Target, a putative lumazine-binding protein from Pseudomonadota: MNEIQTIATAINGYFDLMYEADDSRFPDVFHEASLIHGLREGKLTAWSASEFRDVMRNRPSPASLKSPRDQEILSIEHTLPDLASAKVRVRIGQIGFLDHLTYHRVDGKWLVTSKAFHVAQIFPTGS

Starting binder, a nanobody (VHH): QVQLQESGGGLVQPGGSLRLSCAASGFTFPPDAMGWFRQAPGKEREFVAASNRLISTTNYADSVKGRFTISTDNAKNTVYLQMNSLNSGDTAVYYCAATWAYGDRESNPKVYKYWGQGTQVTVSS

In silico complex, binder last:
């Protein structure tokens, strides 16, 4: 079986979640024990999965705003049968994020167990 | 549970100044962006100014640039709007708004989930 293709499918599910923000799909993408980190004003933000889920609930989805969709898988590293990592870019509104994702295979499913994000790009107004 | 409370509105003469405040409470973690909008009678709600802490930006509507200054006190989760050189075109109800993430889209009111009740500013000759 090609596990890289299976992990890429999981990453596409992550992209769909970021764009559509369908709350019912959150547990299909993130393990409940996952942690999310990123810098805000030079300080490290550390969110639980439930806190990040609340962030997504507290804003309109990019899809609902008909925001341009812009995403890319930069790399996938499958290091052990149940461990992988990915580097991706994903656009939310006018902000392009660079994400480092750690995946574990849990009960046959590849789930995000860690996310580290950083602002990488600010798209121009009107684009 | 998230609540935004504006204050500082009132009656002022042309050329005068006012400082509006908006305190945010009831959130698990602070908003990334806070902004000010205004609505005059019979007109659409329009963007005034916004600050985004995630990307360290401020933006102003062209009609207020150079006269208004947005600032924040993060310890109090409060955003301010210093309004100088006021004229009759500034008469409106001013609303505070808050959201998470989104860059220059802060000028779009649909980006904001939480809104204050508004505070009246009246500039009369």
């Amino acid at each position: 079986m090609n596990e890289i293709q299976t992990i890429a499918t999981a990453i596409n599910g992550y992209f769909d979640l970021m764009y559509e923000a369908d709350d019912s799909r959150f547990p299909d993408v993130f393990h409940e024990a996952s942690l999310i980190h990123g810098l805000r004003e030079g300080k490290l933000t550390a969110w639980s999965a439930s806190e990040f889920r609340d962030v997504m609930r507290n804003r309109p989805s990019p899809a609902s705003l008909k925001s341009p969709r812009d995403q890319e898988i930069l790399s996938i590293e499958h290091t052990l049968p149940d461990l992988a990592s990915a580097k991706v870019r994903v656009r939310i509104g006018q902000i392009g994020f660079l994400d480092h994702l750690t995946y574990h295979r849990v009960d046959g499913k590849w789930l995000v167990t860690s996310k580290a994000f950083h602002v990488a790009q600010i798209f121009p107004t009107g684009s | 549970q998230v609540q935004l409370q504006e204050s500082g509105g009132g009656l002022v003469q042309p050329g005068g100044s006012l400082r509006l405040s908006c305190a945010a409470s009831g959130f698990t973690f602070p908003p990334d962006a806070m902004g000010w909008f205004r609505q005059a009678p019979g007109k659409e709600r329009e963007f005034v100014a916004a600050s985004n802490r995630l990307i360290s930006t401020t933006n102003y509507a062209d009609s207020v640039k150079g006269r208004f200054t947005i600032s924040t006190d993060n310890a109090k989760n409060t955003v301010y709007l210093q309004m100088n050189s006021l004229n009759s075109g500034d008469t409106a109800v001013y609303y505070c708004a808050a959201t998470w993430a989104y860059g220059d889209r802060e000028s779009n009111p649909k980006v904001y989930k939480y809104w204050g009740q508004g505070t009246q500013v009246t500039v009369s000759s």

Residues are numbered sequentially along each chain, without an antibody numbering scheme. Nothing here was measured experimentally: all structures and effects on binding were computed.

The site spanned several parts of the target. A helix presented V55 and N58, followed by R59, P60 and L65. Strands supplied a hydrophobic surface of I95, F97, V119 and I122, with G93 and Q94 in an adjoining loop, while R40 and E41 formed a charged patch.

In the starting model, the nanobody's D32 (CDR1) and R53 (CDR2) made salt bridges with target R40 and E41, respectively. Its L54 and I55, also in CDR2, covered the hydrophobic strands, and CDR3 reached from the helix to target Q94. Each mutant below was compared with the parent sequence, meaning the best design at that point.

## Mutant 1: K113T and Y114F

In the mutant carrying K113T and Y114F, both in CDR3, the predicted interaction with the target was much stronger than in the parent sequence.

Binder K113 had packed against target N58 and hydrogen-bonded to the backbone of R57. The shorter threonine kept the packing and bonded to the backbone of N58 instead. At binder position 114, phenylalanine still lay against N58 but lacked the hydroxyl for tyrosine's hydrogen bond.

Removing a flexible positive side chain near the target's R57 and R59 may have helped, although the effects of the two substitutions could not be separated. Both were carried forward.

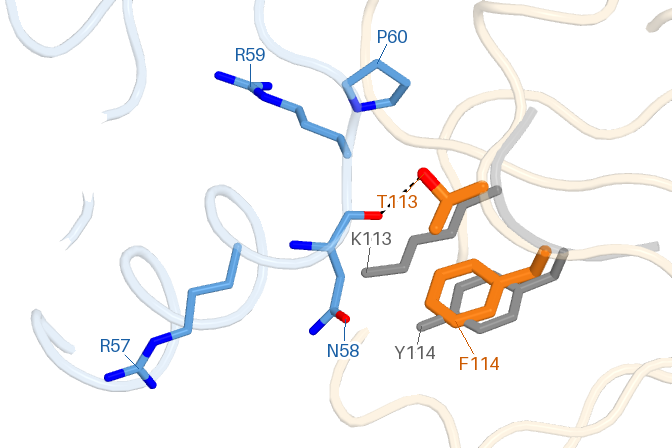
K113T and Y114F beside target R57, N58, R59 and P60, with old side chains in gray, new ones in orange and target residues in blue. Each close-up shows one of several predicted models, with close polar atoms joined by dashes; a bond that most other predictions lack is treated as absent in the text.

## Mutant 2: Y102F and K110E

The CDR3 pair Y102F and K110E was predicted to weaken the interaction.

In the parent sequence, binder Y102 hydrogen-bonded to the backbone of target P60, packed against L65 and G93, and made a backbone-to-backbone hydrogen bond with Q94. Phenylalanine lost this hydrogen bonding while packing against target R59, P60, L65, I92 and G93. Binder residue 110 only grazed target P60 and L65 with either charge, and binder R105 gained a hydrogen bond to the L65 backbone.

Broader packing may have been poor compensation for the lost polar contacts, but the charge reversal could also have mattered. Neither substitution was kept.

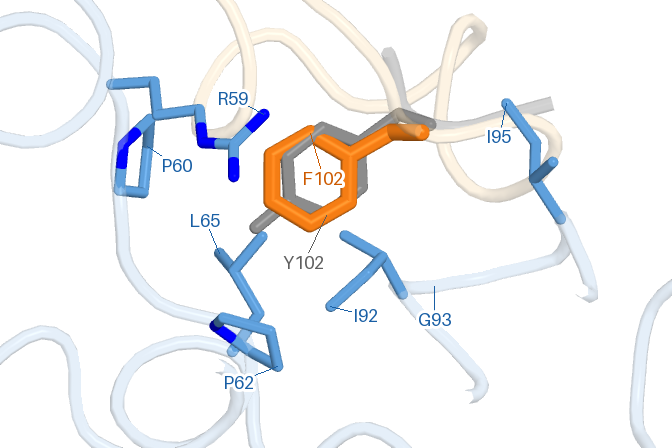
Y102F among target R59, P60, P62, L65, I92, G93 and I95.

## Mutant 3: D32E

Next to the parent sequence, the CDR1 mutant D32E was predicted to bind far worse.

Glutamate preserved the salt bridge with target R40 and added packing against it. New contacts also appeared elsewhere, from binder P30, Y102 and D104 to target R40, I92 and S67, respectively. However, binder I55 lost target V119, and binder Y102 lost L65 and G93.

A plausible reading is that the extra methylene group shifted the nanobody as it accommodated the salt bridge. Conserving a charge does not necessarily conserve the geometry around it. D32 stayed.

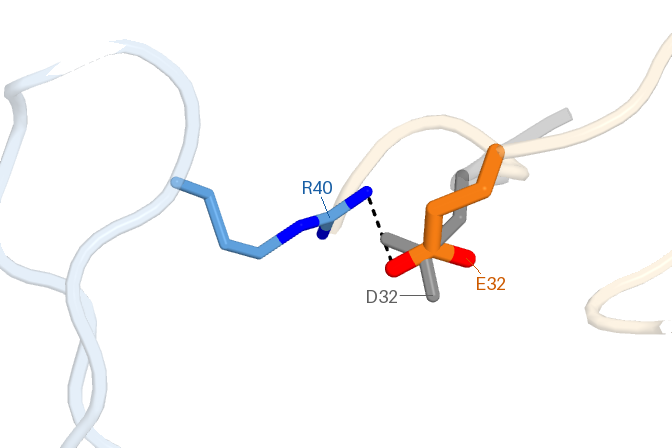
D32E beside target R40.

## Mutant 4: Y102K

Swapping in Y102K gave a much weaker predicted binder.

The mutant could not be placed on the target with confidence, so there were no new contacts to interpret. Tyrosine had rested against target L65 and G93 and bonded to the P60 backbone. Lysine would bring a flexible, positive side chain to this partly nonpolar spot near target R59, which may have been unfavorable. It was discarded.

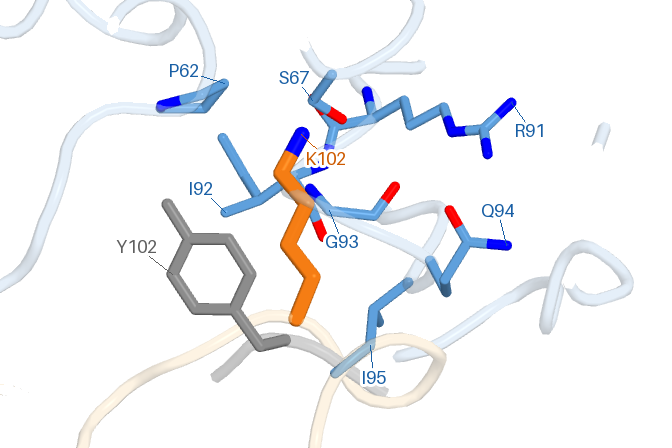
Y102K laid onto the parent's pose, with target P62, S67, R91, I92, G93, Q94 and I95.

## Mutant 5: Y102Q

In the Y102Q mutant, the computed interaction was weaker than in the parent sequence.

Glutamine kept the hydrogen bond to the target's P60 backbone, but lost the packing on L65 and G93 and the backbone bond with Q94. Nearby, binder D104 lost its hydrogen bond to target T125. Reaching P60 was apparently not enough to reproduce what tyrosine did in this loop, and the parent sequence was retained.

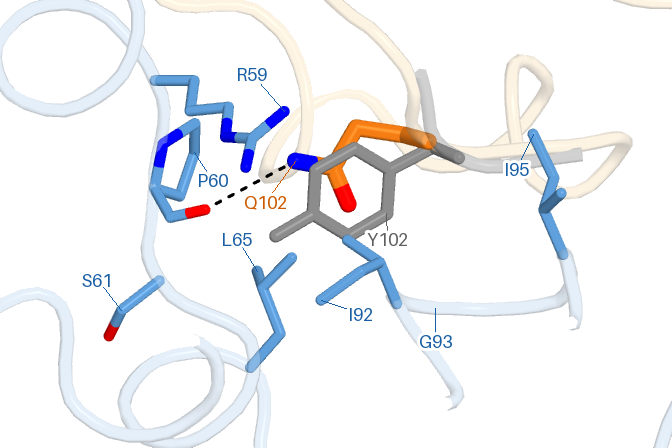
Y102Q with target R59, P60, S61, L65, I92, G93 and I95.

## Mutant 6: I55P and V111L

Together, I55P in CDR2 and V111L in CDR3 sharply weakened the predicted interaction.

Binder I55 had packed against target I95, V119 and I122, and binder V111 against target L65. The mutant yielded no reliable pose. Proline restricts the backbone and has less reach than isoleucine, so it may have disrupted the fit of CDR2 on the strands, though the larger leucine could have contributed. Both were dropped.

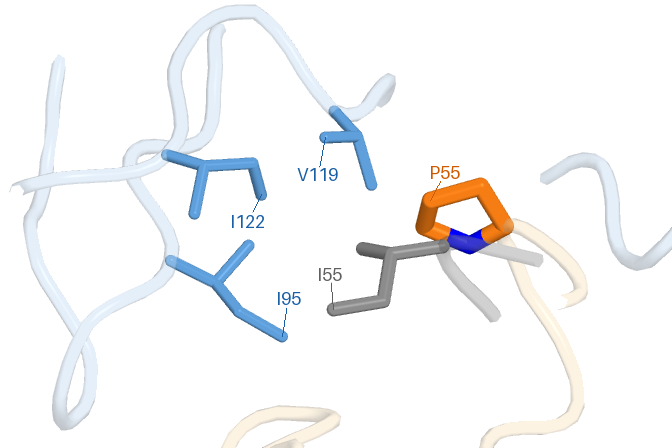
I55P laid onto the parent's pose, with target I95, V119 and I122.

## Mutant 7: I55L, Y102F and F114Y

Compared with the parent sequence, the mutant combining I55L, Y102F and F114Y bound far worse in the prediction.

Leucine at binder position 55 still touched target I95, V119 and I122. Binder F102 packed on target L65 and I92 without the former hydrogen bonds to P60 and Q94. Restoring tyrosine at binder position 114 restored its hydrogen bond to target N58.

These modest contact changes did not readily explain so large a loss, and no single substitution could be blamed. None was kept.

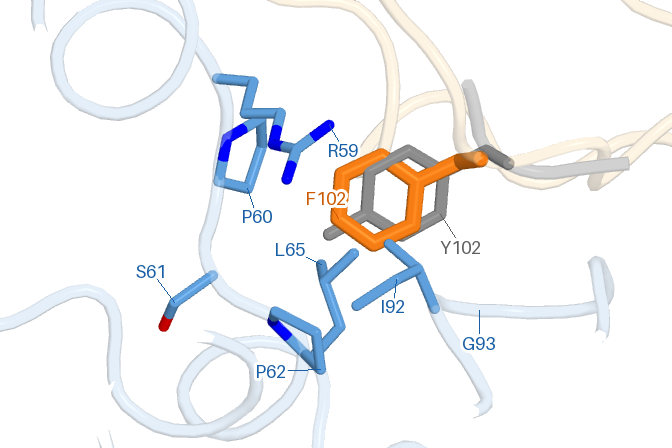
Y102F with target R59, P60, S61, P62, L65, I92 and G93.

## Mutant 8: Y102D

Introducing Y102D left the nanobody a weaker predicted binder.

Aspartate packed only against target I92, giving up tyrosine's contacts with P60, L65, G93 and Q94. It formed no salt bridge with the nearby target R59. A charged group is costly to shield from water without a partner, which may have added to the loss of packing. The parent sequence was unchanged.

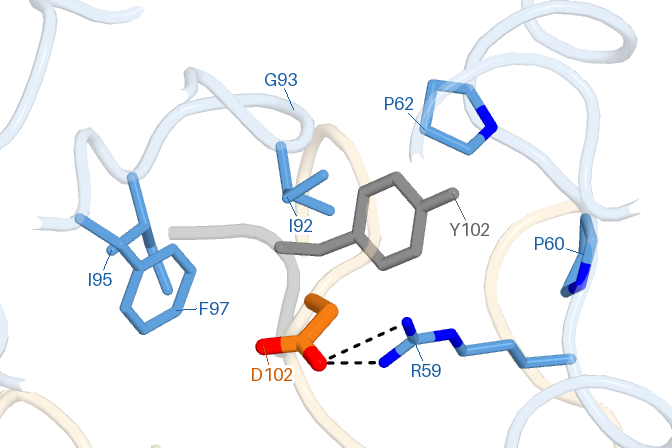
Y102D with target R59, P60, P62, I92, G93, I95 and F97.

## Mutant 9: W100E, Y102H and R105F

With W100E, Y102H and R105F in CDR3, the modelled interaction was much weaker than in the parent sequence.

Binder W100 had spread across target V55, N58 and R59, whereas glutamate touched only V55. Histidine at binder position 102 traded tyrosine's contacts for packing on target I92, I95 and F97. Binder R105 had packed on target Q94, but phenylalanine merely brushed L65 and S67.

Losing tryptophan's broad surface was a likely contributor, although all three positions had changed partners or lost them. The set was rejected.

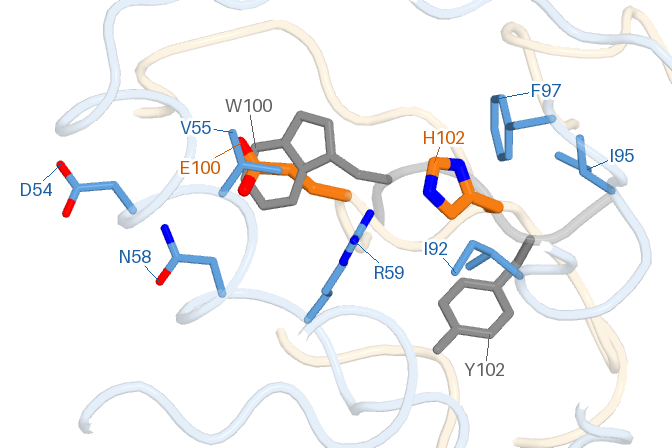
Y102H and W100E with target D54, V55, N58, R59, I92, I95 and F97.

## Mutant 10: Y102L, D104S and R105Y

The CDR3 combination Y102L, D104S and R105Y weakened the computed interaction.

Binder L102 packed only on target I92. Binder D104 had hydrogen-bonded to target T125, while serine made no lasting contact. Tyrosine at binder position 105 packed on target Q94, as arginine had. The loop thus lost polar contacts with little in return, a possible reason for the decline. None of these substitutions entered the parent sequence here.

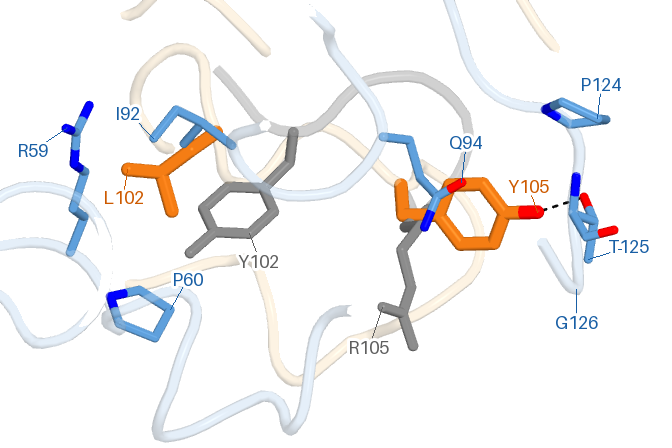
Y102L and R105Y with target R59, P60, I92, Q94, P124, T125 and G126.

## Mutant 11: L54Y and T99F

Next to the parent sequence, the mutant with L54Y in CDR2 and T99F in CDR3 was expected to bind far worse.

Binder L54 had sat against target F97 and V119, and binder T99 had only skimmed target R59 and P60. No dependable arrangement of the complex emerged for the mutant. Both substitutions added aromatic bulk, so crowding at either position was conceivable. Neither was retained.

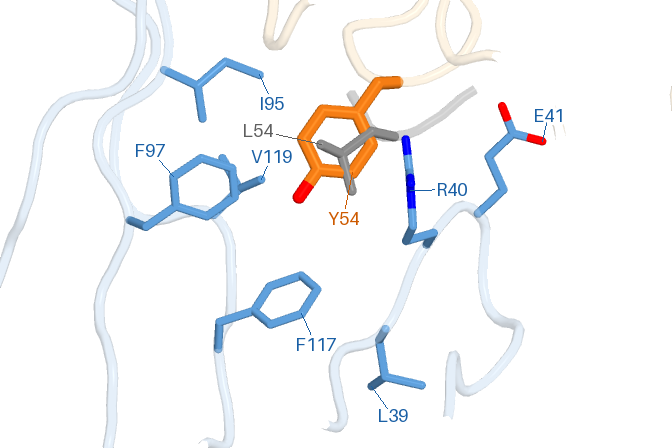
L54Y with target L39, R40, E41, I95, F97, F117 and V119.

## Mutant 12: A33V

Swapping in A33V, in CDR1, produced a stronger predicted binder.

Neither alanine nor valine made steady contact with the target, so direct contacts did not explain the gain. Valine may have altered the nanobody's own packing next to D32, and with it the presentation of the loops.

A33V was carried forward. In the new parent's model, binder Y102 retained only its backbone hydrogen bond with target Q94, while binder D104 and R105 made only glancing contact.

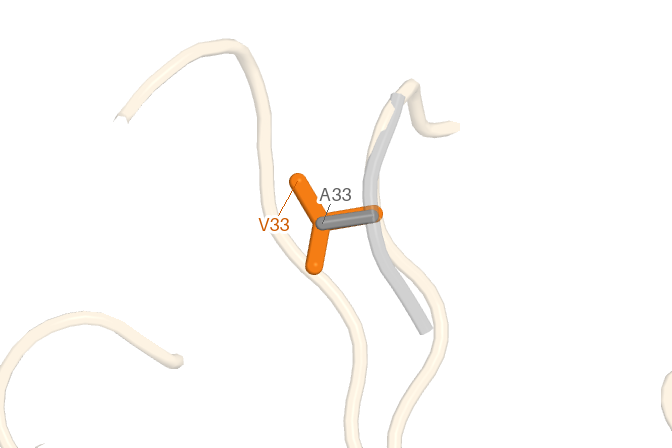
A33V, with no target residue close enough to be drawn.

## Mutant 13: T28I, S56D and Y102T

In the mutant with T28I, S56D and Y102T, one in each CDR, predicted binding was much weaker than in the parent sequence.

Binder T28 had packed on target E51, binder S56 had lain at the edge of contact with target E41, and binder Y102 had bonded to the Q94 backbone. The mutant's placement was too uncertain to interpret. Aspartate near E41 could have been repelled, and isoleucine removed a hydroxyl beside an acidic part of the helix, but these remained conjectures. All three were dropped.

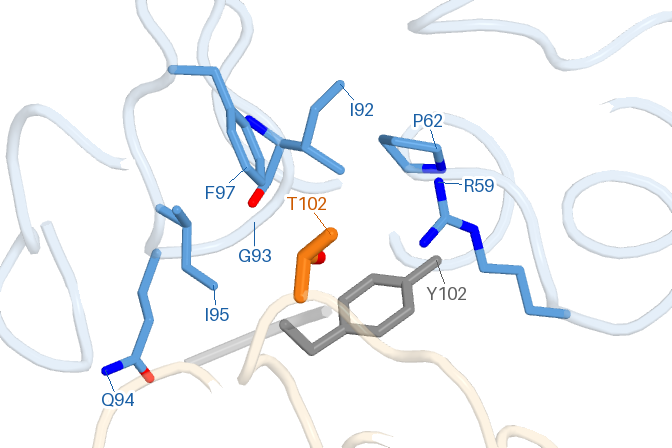
Y102T with target R59, P62, I92, G93, Q94, I95 and F97.

## Mutant 14: F29A, Y102H and D104Q

Combining F29A in CDR1 with Y102H and D104Q in CDR3 weakened the predicted interaction.

Binder F29 had packed on target T45 and W47, while alanine reached only W47. Binder H102 packed on target R59 and bonded to the P60 backbone, in place of the bond with Q94. Binder residue 104 stayed peripheral, and binder T28 gained a hydrogen bond to target D54.

With contacts both gained and lost, the cause was unclear. The parent sequence stayed as it was.

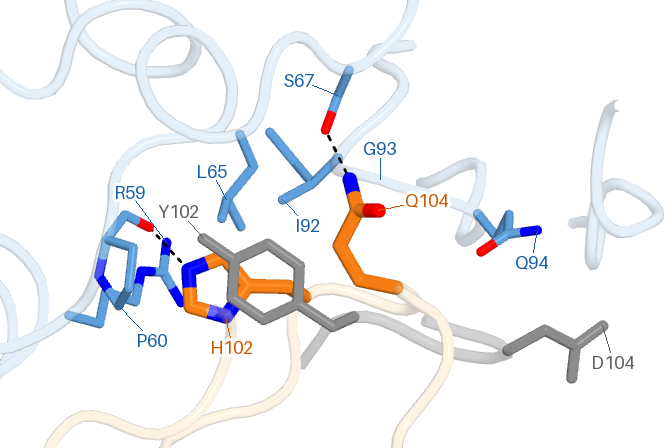
Y102H and D104Q with target R59, P60, L65, S67, G93, I92 and Q94.

## Mutant 15: F29V, Y102A and R105Y

Relative to the parent sequence, the mutant with F29V, Y102A and R105Y was predicted to bind better.

Binder V29 kept target W47 and exchanged T45 for E51. Binder A102 lost the backbone bond with target Q94 and only lightly touched P60, I92 and G93. Where binder R105 had scarcely reached Q94, tyrosine packed on target Q94, P124 and T125 and hydrogen-bonded to the backbones of F123 and P124. Binder G103 also gained a backbone hydrogen bond to target S67, and binder L54 reached target F117.

The small alanine may have let CDR3 settle so that Y105 could engage the target's C-terminal loop. R105Y had not made these extra contacts in mutant 10, suggesting that context mattered, but no substitution was isolated. All three were kept.

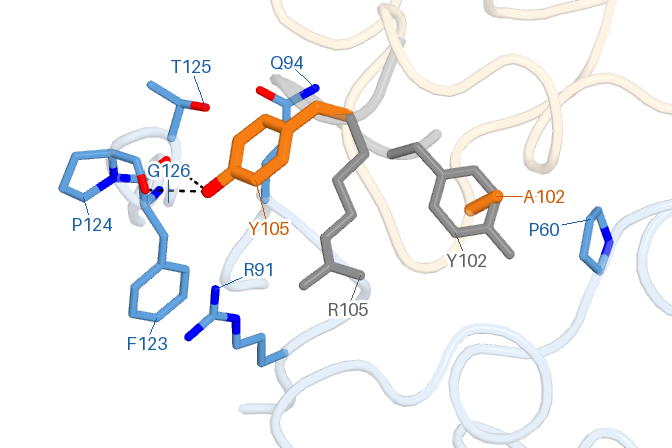
R105Y and Y102A with target P60, R91, Q94, F123, P124, T125 and G126.

## The resulting design

Mutant 15 was the best design overall, with a confidently modelled interface and far better predicted binding than the start. It carried F29V, A33V, Y102A, R105Y, K113T and Y114F.

Final sequence: QVQLQESGGGLVQPGGSLRLSCAASGFTVPPDVMGWFRQAPGKEREFVAASNRLISTTNYADSVKGRFTISTDNAKNTVYLQMNSLNSGDTAVYYCAATWAAGDYESNPKVYTFWGQGTQVTVSS

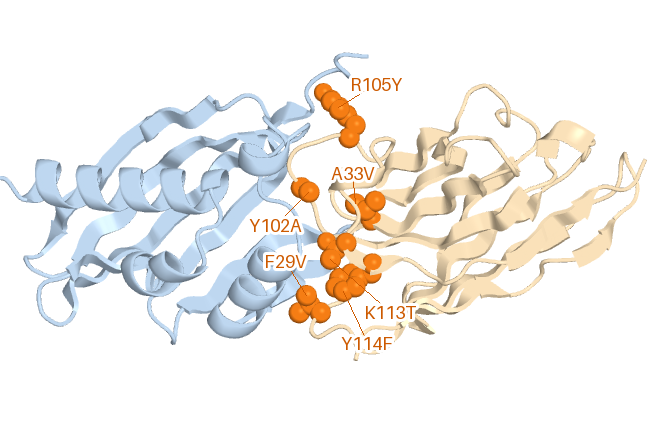
The final complex, with the target in pale blue, the binder in pale orange and side chains that differ from the start as orange spheres.

## What this target wants from a binder

The predictions favored aliphatic side chains at binder L54 and I55, covering target I95, F97, F117, V119 and I122. At the charged patch they favored the short acid D32 opposite target R40, with binder R53 and N74 contacting E41.

Around the target's helix, the preferred design placed a broad aromatic, W100, across W47, V55, N58 and R59, and set T113 and F114 against N58. Binder T28 hydrogen-bonded to target D54, and the compact V29 packed on W47 and E51. Binder V33 was favored without touching the target.

Binder positions 102 and 105 were best considered together. Tyrosine at 102 outperformed lysine, glutamine and aspartate as single replacements, yet the best design had alanine there, with Y105 supplying a ring and hydrogen bonding against target F123 to T125.

The predictions argued against lengthening binder D32 or placing a charge at 102. Less certainly, because these changes came in combinations, they also disfavored proline at binder position 55, aromatic bulk at 54 or 99, and an acid at 56 or 100.